The starting design is a 119-residue nanobody that sits against strands, loops and a helix end of an HPr domain-containing protein from Hungatella hathewayi. All structures and outcomes described here are computed, and none has been measured.

Target sequence: MMEREVICGLPAGIHARTAVELYCLAKKYSGTMTLEHEGVCSNLLSMLDIMRLNVACGDKVRLAIQSPEETMAMEAIVNYIQGGQL

Starting nanobody: QVQLVESGGGLVQAGGSLRLSCAASGSTSNFVVSGWYRQAPGKQRELVATITINGYTKYADSVKGRFTISRDNAKNTVYLQMNSLKPEDTAVYYCRHLGYSGGEPVDYWGQGTQVTVSS

In silico complex, binder last:
């Protein structure tokens, strides 16, 4: 299991388009992947959960990954949230 | 520990220009979001401009078209070019850097630099 605090560098935050992109990225990996913001914990394999996070640019989020692929998943998801391109 | 050093403030006539710099010193980390804030006497601190690690910029409506934020990743420095300055731009300007120390998010603030625009 890997956990990390991540700074959101996405200009529009995590909203409709970026929520879809994050969901699609997370679906490439198996296991449990969650993102927490201000006490709200979201399953990255649930679009509804992601849409409820209300993450803005500059916000801090806690990413937790329990997966056989957790090293690769952590690197990919962190890079995206910080403002990287898919 | 990261330390932010602001420079470039001062007194300038209305219509003039200033360039603010904010250099990060010490053991530095890549900043994810950086920005400039200002606080005029008797007012709350307000956002002026932000820049993300990928170069996306955002400006307060009151400065859009007159101010430009930029960054130099090699020097860990963020700049604010202020053109067409107005007396209402008079404030203490603070640099903000949002990055990591030891893998944890850290919110760094400068001590502020005074900008005074005379009419």
């Amino acid at each position: 299991m890997m956990e990390r605090e991540v700074i959101c560098g996405l200009p529009a935050g995590i909203h409709a388009r970026t929520a879809v992109e994050l969901y699609c990225l997370a679906k490439k990996y198996s296991g449990t992947m969650t993102l927490e913001h201000e006490g709200v914990c979201s399953n990255l394999l649930s679009m509804l959960d992601i849409m409820r996070l209300n993450v803005a640019c500059g916000d801090k989020v806690r990413l937790a990954i329990q997966s056989p692929e957790e090293t690769m998943a952590m690197e990919a998801i962190v890079n995206y949230i910080q403002g990287g391109q898919l | 520990q990261v330390q932010l050093v602001e420079s470039g403030g001062g007194l300038v006539q209305a219509g003039g220009s200033l360039r603010l710099s904010c250099a990060a010193s010490g053991s530095t980390s890549n900043f994810v979001v950086s920005g400039w804030y200002r606080q005029a006497p008797g007012k709350q601190r307000e956002l002026v401009a932000t820049i993300t690690i990928n170069g996306y910029t955002k400006y307060a409506d009151s400065v859009k078209g007159r101010f430009t934020i930029s960054r130099d990743n090699a020097k860990n420095t963020v700049y604010l070019q202020m053109n067409s300055l107005k007396p209402e731009d008079t404030a203490v300007y603070y640099c903000r850097h949002l990055g990591y120390s030891g893998g944890e998010p850290v919110d760094y603030w400068g001590q502020g630099t005074q900008v005074t625009v005379s009419s």

Numbering is sequential along each chain, and residues belong to the nanobody unless assigned to the target. In CDR3, Leu98, Tyr100 and Pro105 gather around target Ile7, joined by Val32 of CDR1. In CDR2, Asn54 hydrogen-bonds to the backbone of target Gly83. Each variant is made from, and compared with, the best design so far, called the template.

The first variant combines N30S, at a residue with no steady contact, and Y56L, at a tyrosine resting on target Pro11. It ranks lower and cannot be placed confidently on the target. The effects of the two substitutions cannot be separated here.

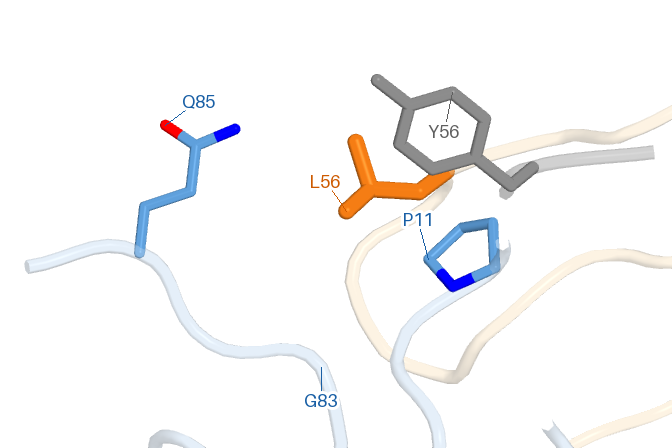
Y56L near target Pro11, Gly83 and Gln85, with the old side chain gray, the new one orange and target residues blue. The close-ups each come from a single predicted structure, whose polar contacts are dashed; the description keeps to bonds found in a majority of the models.

D107G removes a CDR3 side chain that has no lasting contact with the target. The result is a predicted loss, with no reliable pose, which the contacts do not explain.

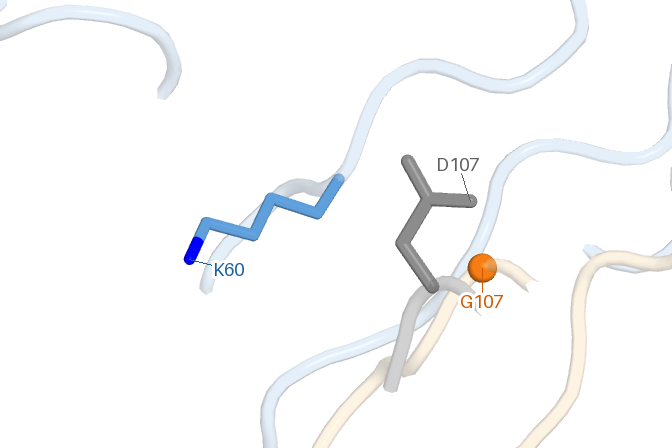
D107G with target Lys60.

T52N and N54G together replace Thr52, which grazes target Gly9 and Cys57, and Asn54, the partner of target Gly83. This variant is predicted to bind more tightly and becomes the template. Asn52 lies against target Gly9 and hydrogen-bonds to its backbone, Gly54 makes only faint contact, and Ile53 now meets target Gln82. The new contacts appear to outweigh the lost hydrogen bond.

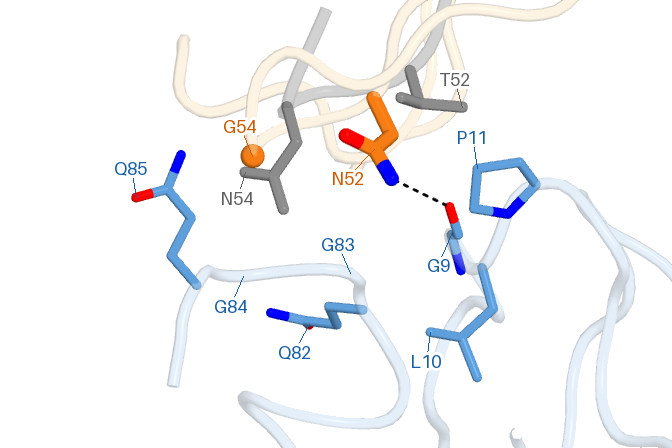
T52N and N54G between target Gly9 to Pro11 and Gln82 to Gln85.

G54H and G99D add side chains to Gly54, which skims target Gly83 to Gln85, and Gly99, which brushes target Ile7. A large predicted loss follows, and the binding mode is uncertain. A charge beside the hydrophobic target Ile7 may be costly, although the histidine could also contribute.

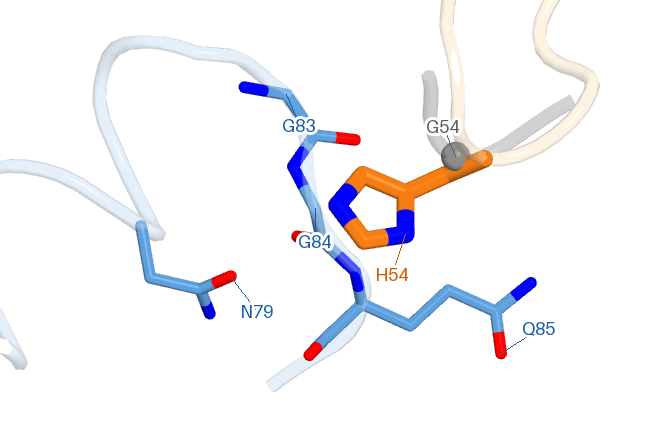
G54H laid onto the template's pose, near target Asn79 and Gly83 to Gln85.

G99P alters the same CDR3 glycine, while P105V replaces a proline lying against target Glu5, Ile7 and Lys60. The pair ranks far lower and yields no dependable complex. Both substitutions change backbone flexibility, so either might distort the loop.

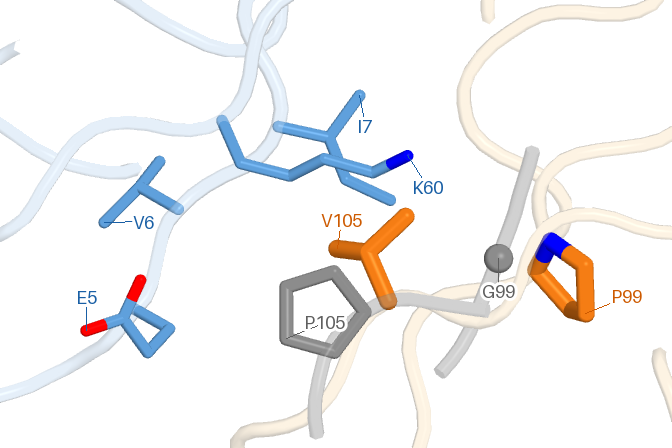
G99P and P105V laid onto the template's pose, beside target Glu5 to Ile7 and Lys60.

P105Q changes only the proline that meets target Glu5, Ile7 and Lys60. It is predicted to weaken binding greatly, and no clear pose emerges. A flexible, polar glutamine probably reproduces neither the ring's compact packing nor its restraint on the backbone.

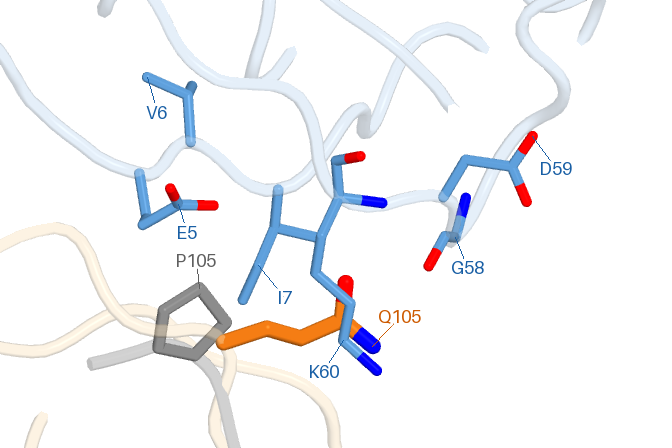
P105Q laid onto the template's pose, near target Glu5, Ile7 and Lys60.

Y100M replaces a tyrosine that contacts target Val6 and Ile7 and hydrogen-bonds to the target at Gln82 and the Ile7 backbone. The substitution is predicted to be strongly deleterious, leaving the complex unresolved. Methionine is hydrophobic but lacks the flat ring and hydroxyl, and this site seems to need one or both.

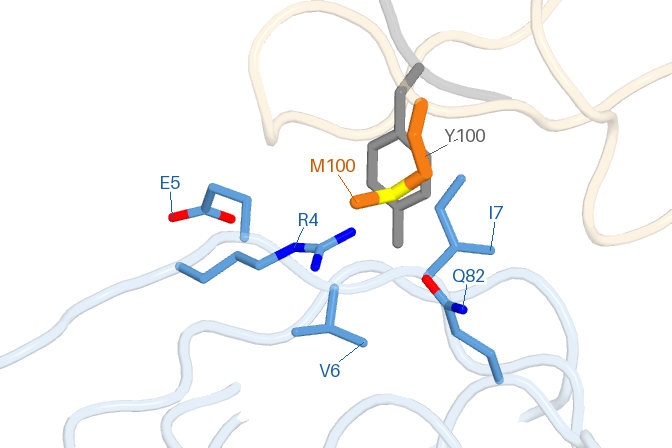
Y100M laid onto the template's pose, near target Val6, Ile7 and Gln82.

S29F changes a serine without steady contacts, and G54N restores asparagine where glycine skims target Gly83 to Gln85. Together they are predicted to be neutral, so the template is kept. Phe29 finds no stable partner, while Asn54 regains its hydrogen bond to target Gly83 and contacts target Gln85. Tyr56 gains target Gly83 and Gly84, but Ile53 loses target Gln82 and Tyr100 loses target Val6, so the changes may cancel.

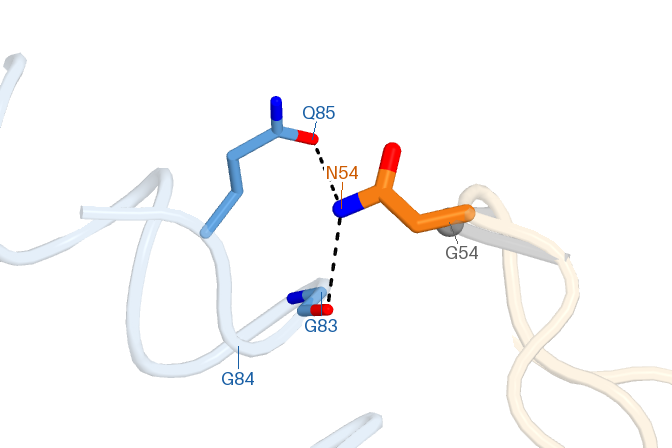
G54N beside target Gly83, Gly84 and Gln85.

K58S shortens a CDR2 lysine that only just reaches target Pro11. It ranks higher and is carried forward. Ser58 is similarly peripheral, but Tyr56 now also leans on target Gly83. Removing the long, charged side chain may let CDR2 settle, though the contacts at position 58 offer no explanation themselves.

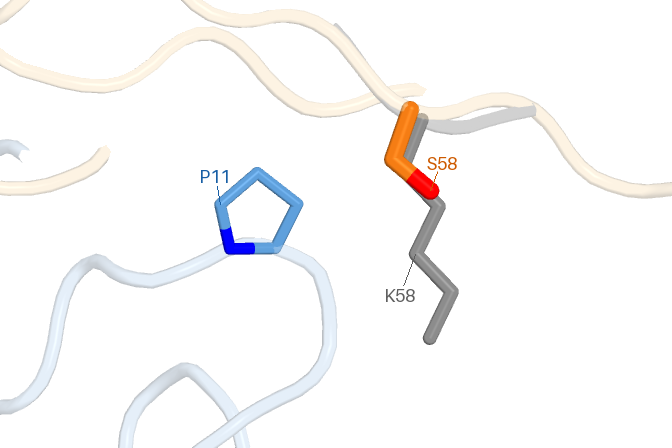
K58S with target Pro11.

G99M places a long side chain where glycine lightly touches target Ile7. The variant is predicted to bind far more weakly and has no convincing placement. As the variants with aspartate or proline here also fare badly, the position probably needs glycine's small size or backbone freedom.

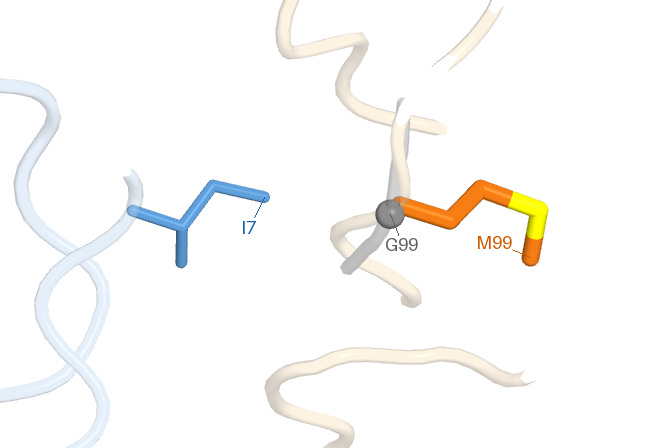
G99M with target Ile7.

N52T returns the asparagine bonded to the backbone of target Gly9 to the original threonine. The predicted loss is large, and the pose becomes uncertain. Threonine is probably too short to make this bond. The starting design may tolerate it because Asn54 provides another anchor, which this template lacks.

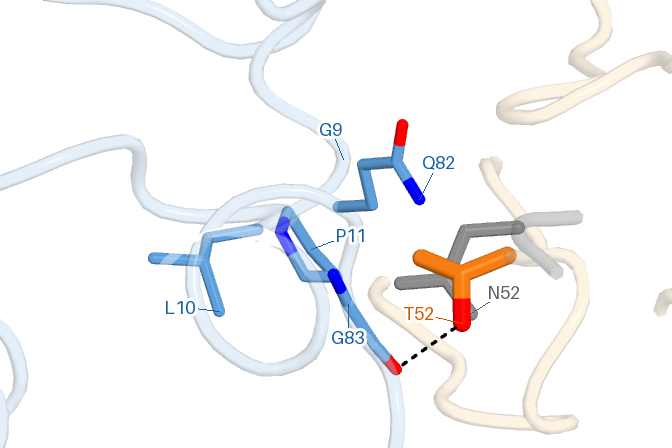
N52T near target Gly9 to Pro11, Gln82 and Gly83.

V32K and Y56T replace a valine set against target Ile7 and Gln82 and a tyrosine against target Pro11 and Gly83. This variant ranks far lower, without a well-defined complex. Lysine may bring charge into the hydrophobic cluster, and threonine may cover the proline poorly, but neither effect is isolated.

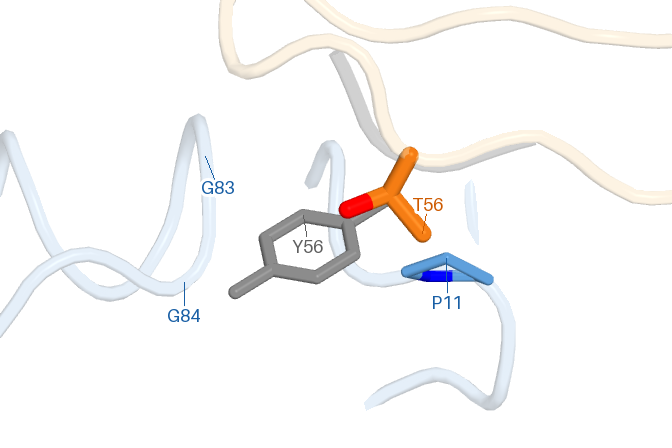
Y56T laid onto the template's pose, near target Pro11, Gly83 and Gly84.

L98H, at a leucine contacting target Ile7 and Gly58, is paired with P105V, at the proline over target Glu5, Ile7 and Lys60. The combination is predicted to weaken binding sharply, and its contacts cannot be assigned. A polar histidine may suit this patch poorly, but P105V also occurs in an earlier large loss and could be sufficient alone.

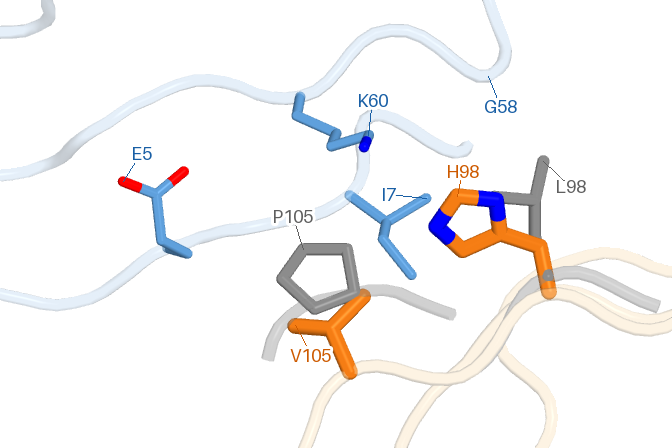
L98H and P105V laid onto the template's pose, with target Glu5, Ile7, Gly58 and Lys60.

G54S adds a small polar side chain where glycine grazes target Gly83 and Gln85. It ranks about level with the template and is not retained. Ser54 contacts both residues and hydrogen-bonds to the backbone of target Gly83. As with asparagine, this bond seems to add little once Asn52 is present.

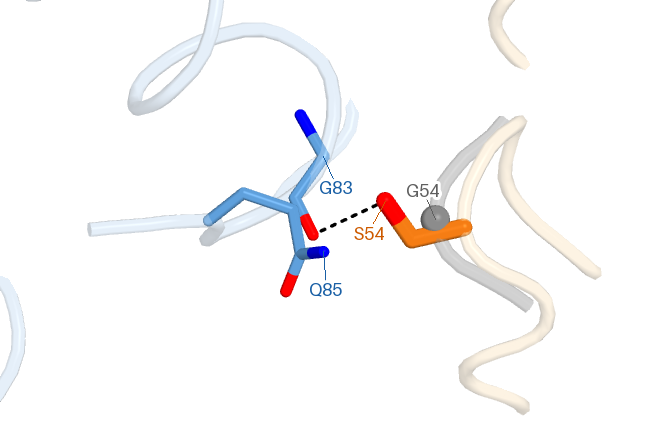
G54S beside target Gly83 and Gln85.

N52D exchanges the amide at target Gly9 for a carboxylate of similar shape. It is predicted to be highly deleterious, with no trustworthy pose. The aspartate side chain cannot donate a hydrogen bond, which suggests that the target backbone needs a donor here or that the site tolerates charge poorly.

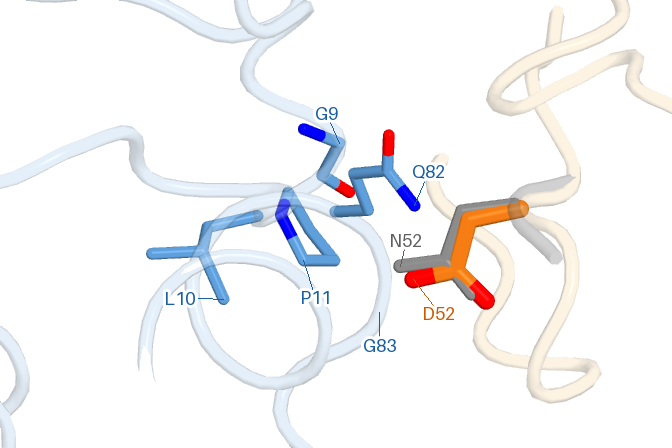
N52D laid onto the template's pose, near target Gly9 to Pro11, Gln82 and Gly83.

Y56L, now on its own, replaces the tyrosine resting on target Pro11 and Gly83. It gives a predicted gain and becomes the template. Leu56 keeps only the contact with target Pro11, where a compact aliphatic side chain may fit better. The earlier loss with this substitution could therefore reflect N30S or the different CDR2 surroundings.

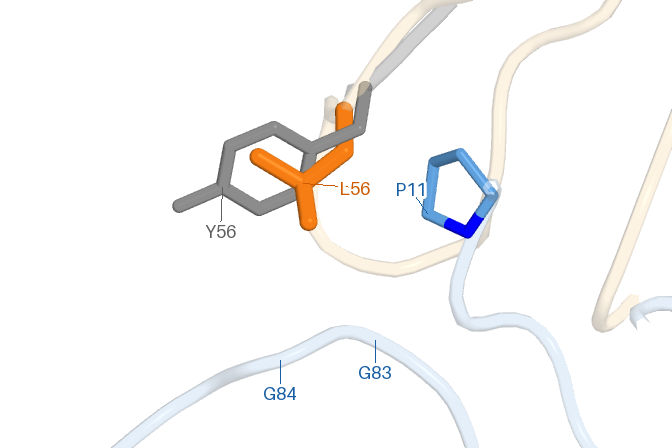
Y56L near target Pro11, Gly83 and Gly84.

The best design overall carries T52N, N54G, Y56L and K58S. It ranks far higher than the starting design, and its interface is predicted with confidence.

Final nanobody: QVQLVESGGGLVQAGGSLRLSCAASGSTSNFVVSGWYRQAPGKQRELVATINIGGLTSYADSVKGRFTISRDNAKNTVYLQMNSLKPEDTAVYYCRHLGYSGGEPVDYWGQGTQVTVSS

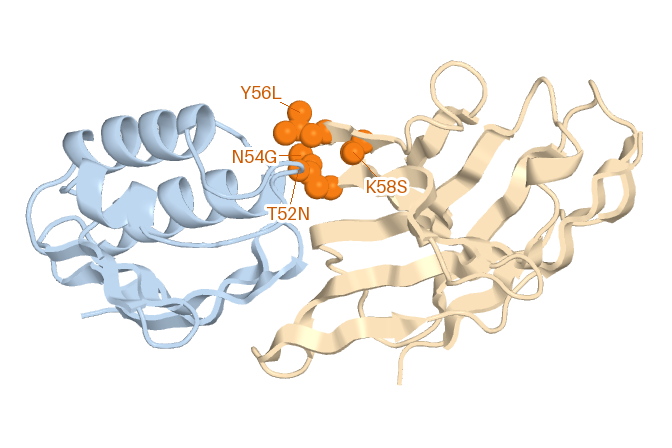
The final complex, with the target pale blue, the nanobody pale orange and side chains that differ from the start as orange spheres.

The predictions favor a binder that surrounds target Ile7 with hydrophobic side chains. Tyr100 supplies both packing and hydrogen bonds, supported by a rigid Pro105 and a glycine at position 99. Val32 and Leu98 complete the cluster, although neither is varied alone. In CDR2, the predictions favor a neutral hydrogen-bond donor, Asn52, at the backbone of target Gly9, leucine at position 56 against target Pro11, and serine over lysine at position 58. Position 54 accepts glycine, serine or asparagine, so an extra hydrogen bond need not improve a design. The changes to avoid, by these predictions, are threonine or aspartate at position 52, bulk at position 99, loss of the Tyr100 or Pro105 ring and, less certainly, new polar or charged side chains around target Ile7.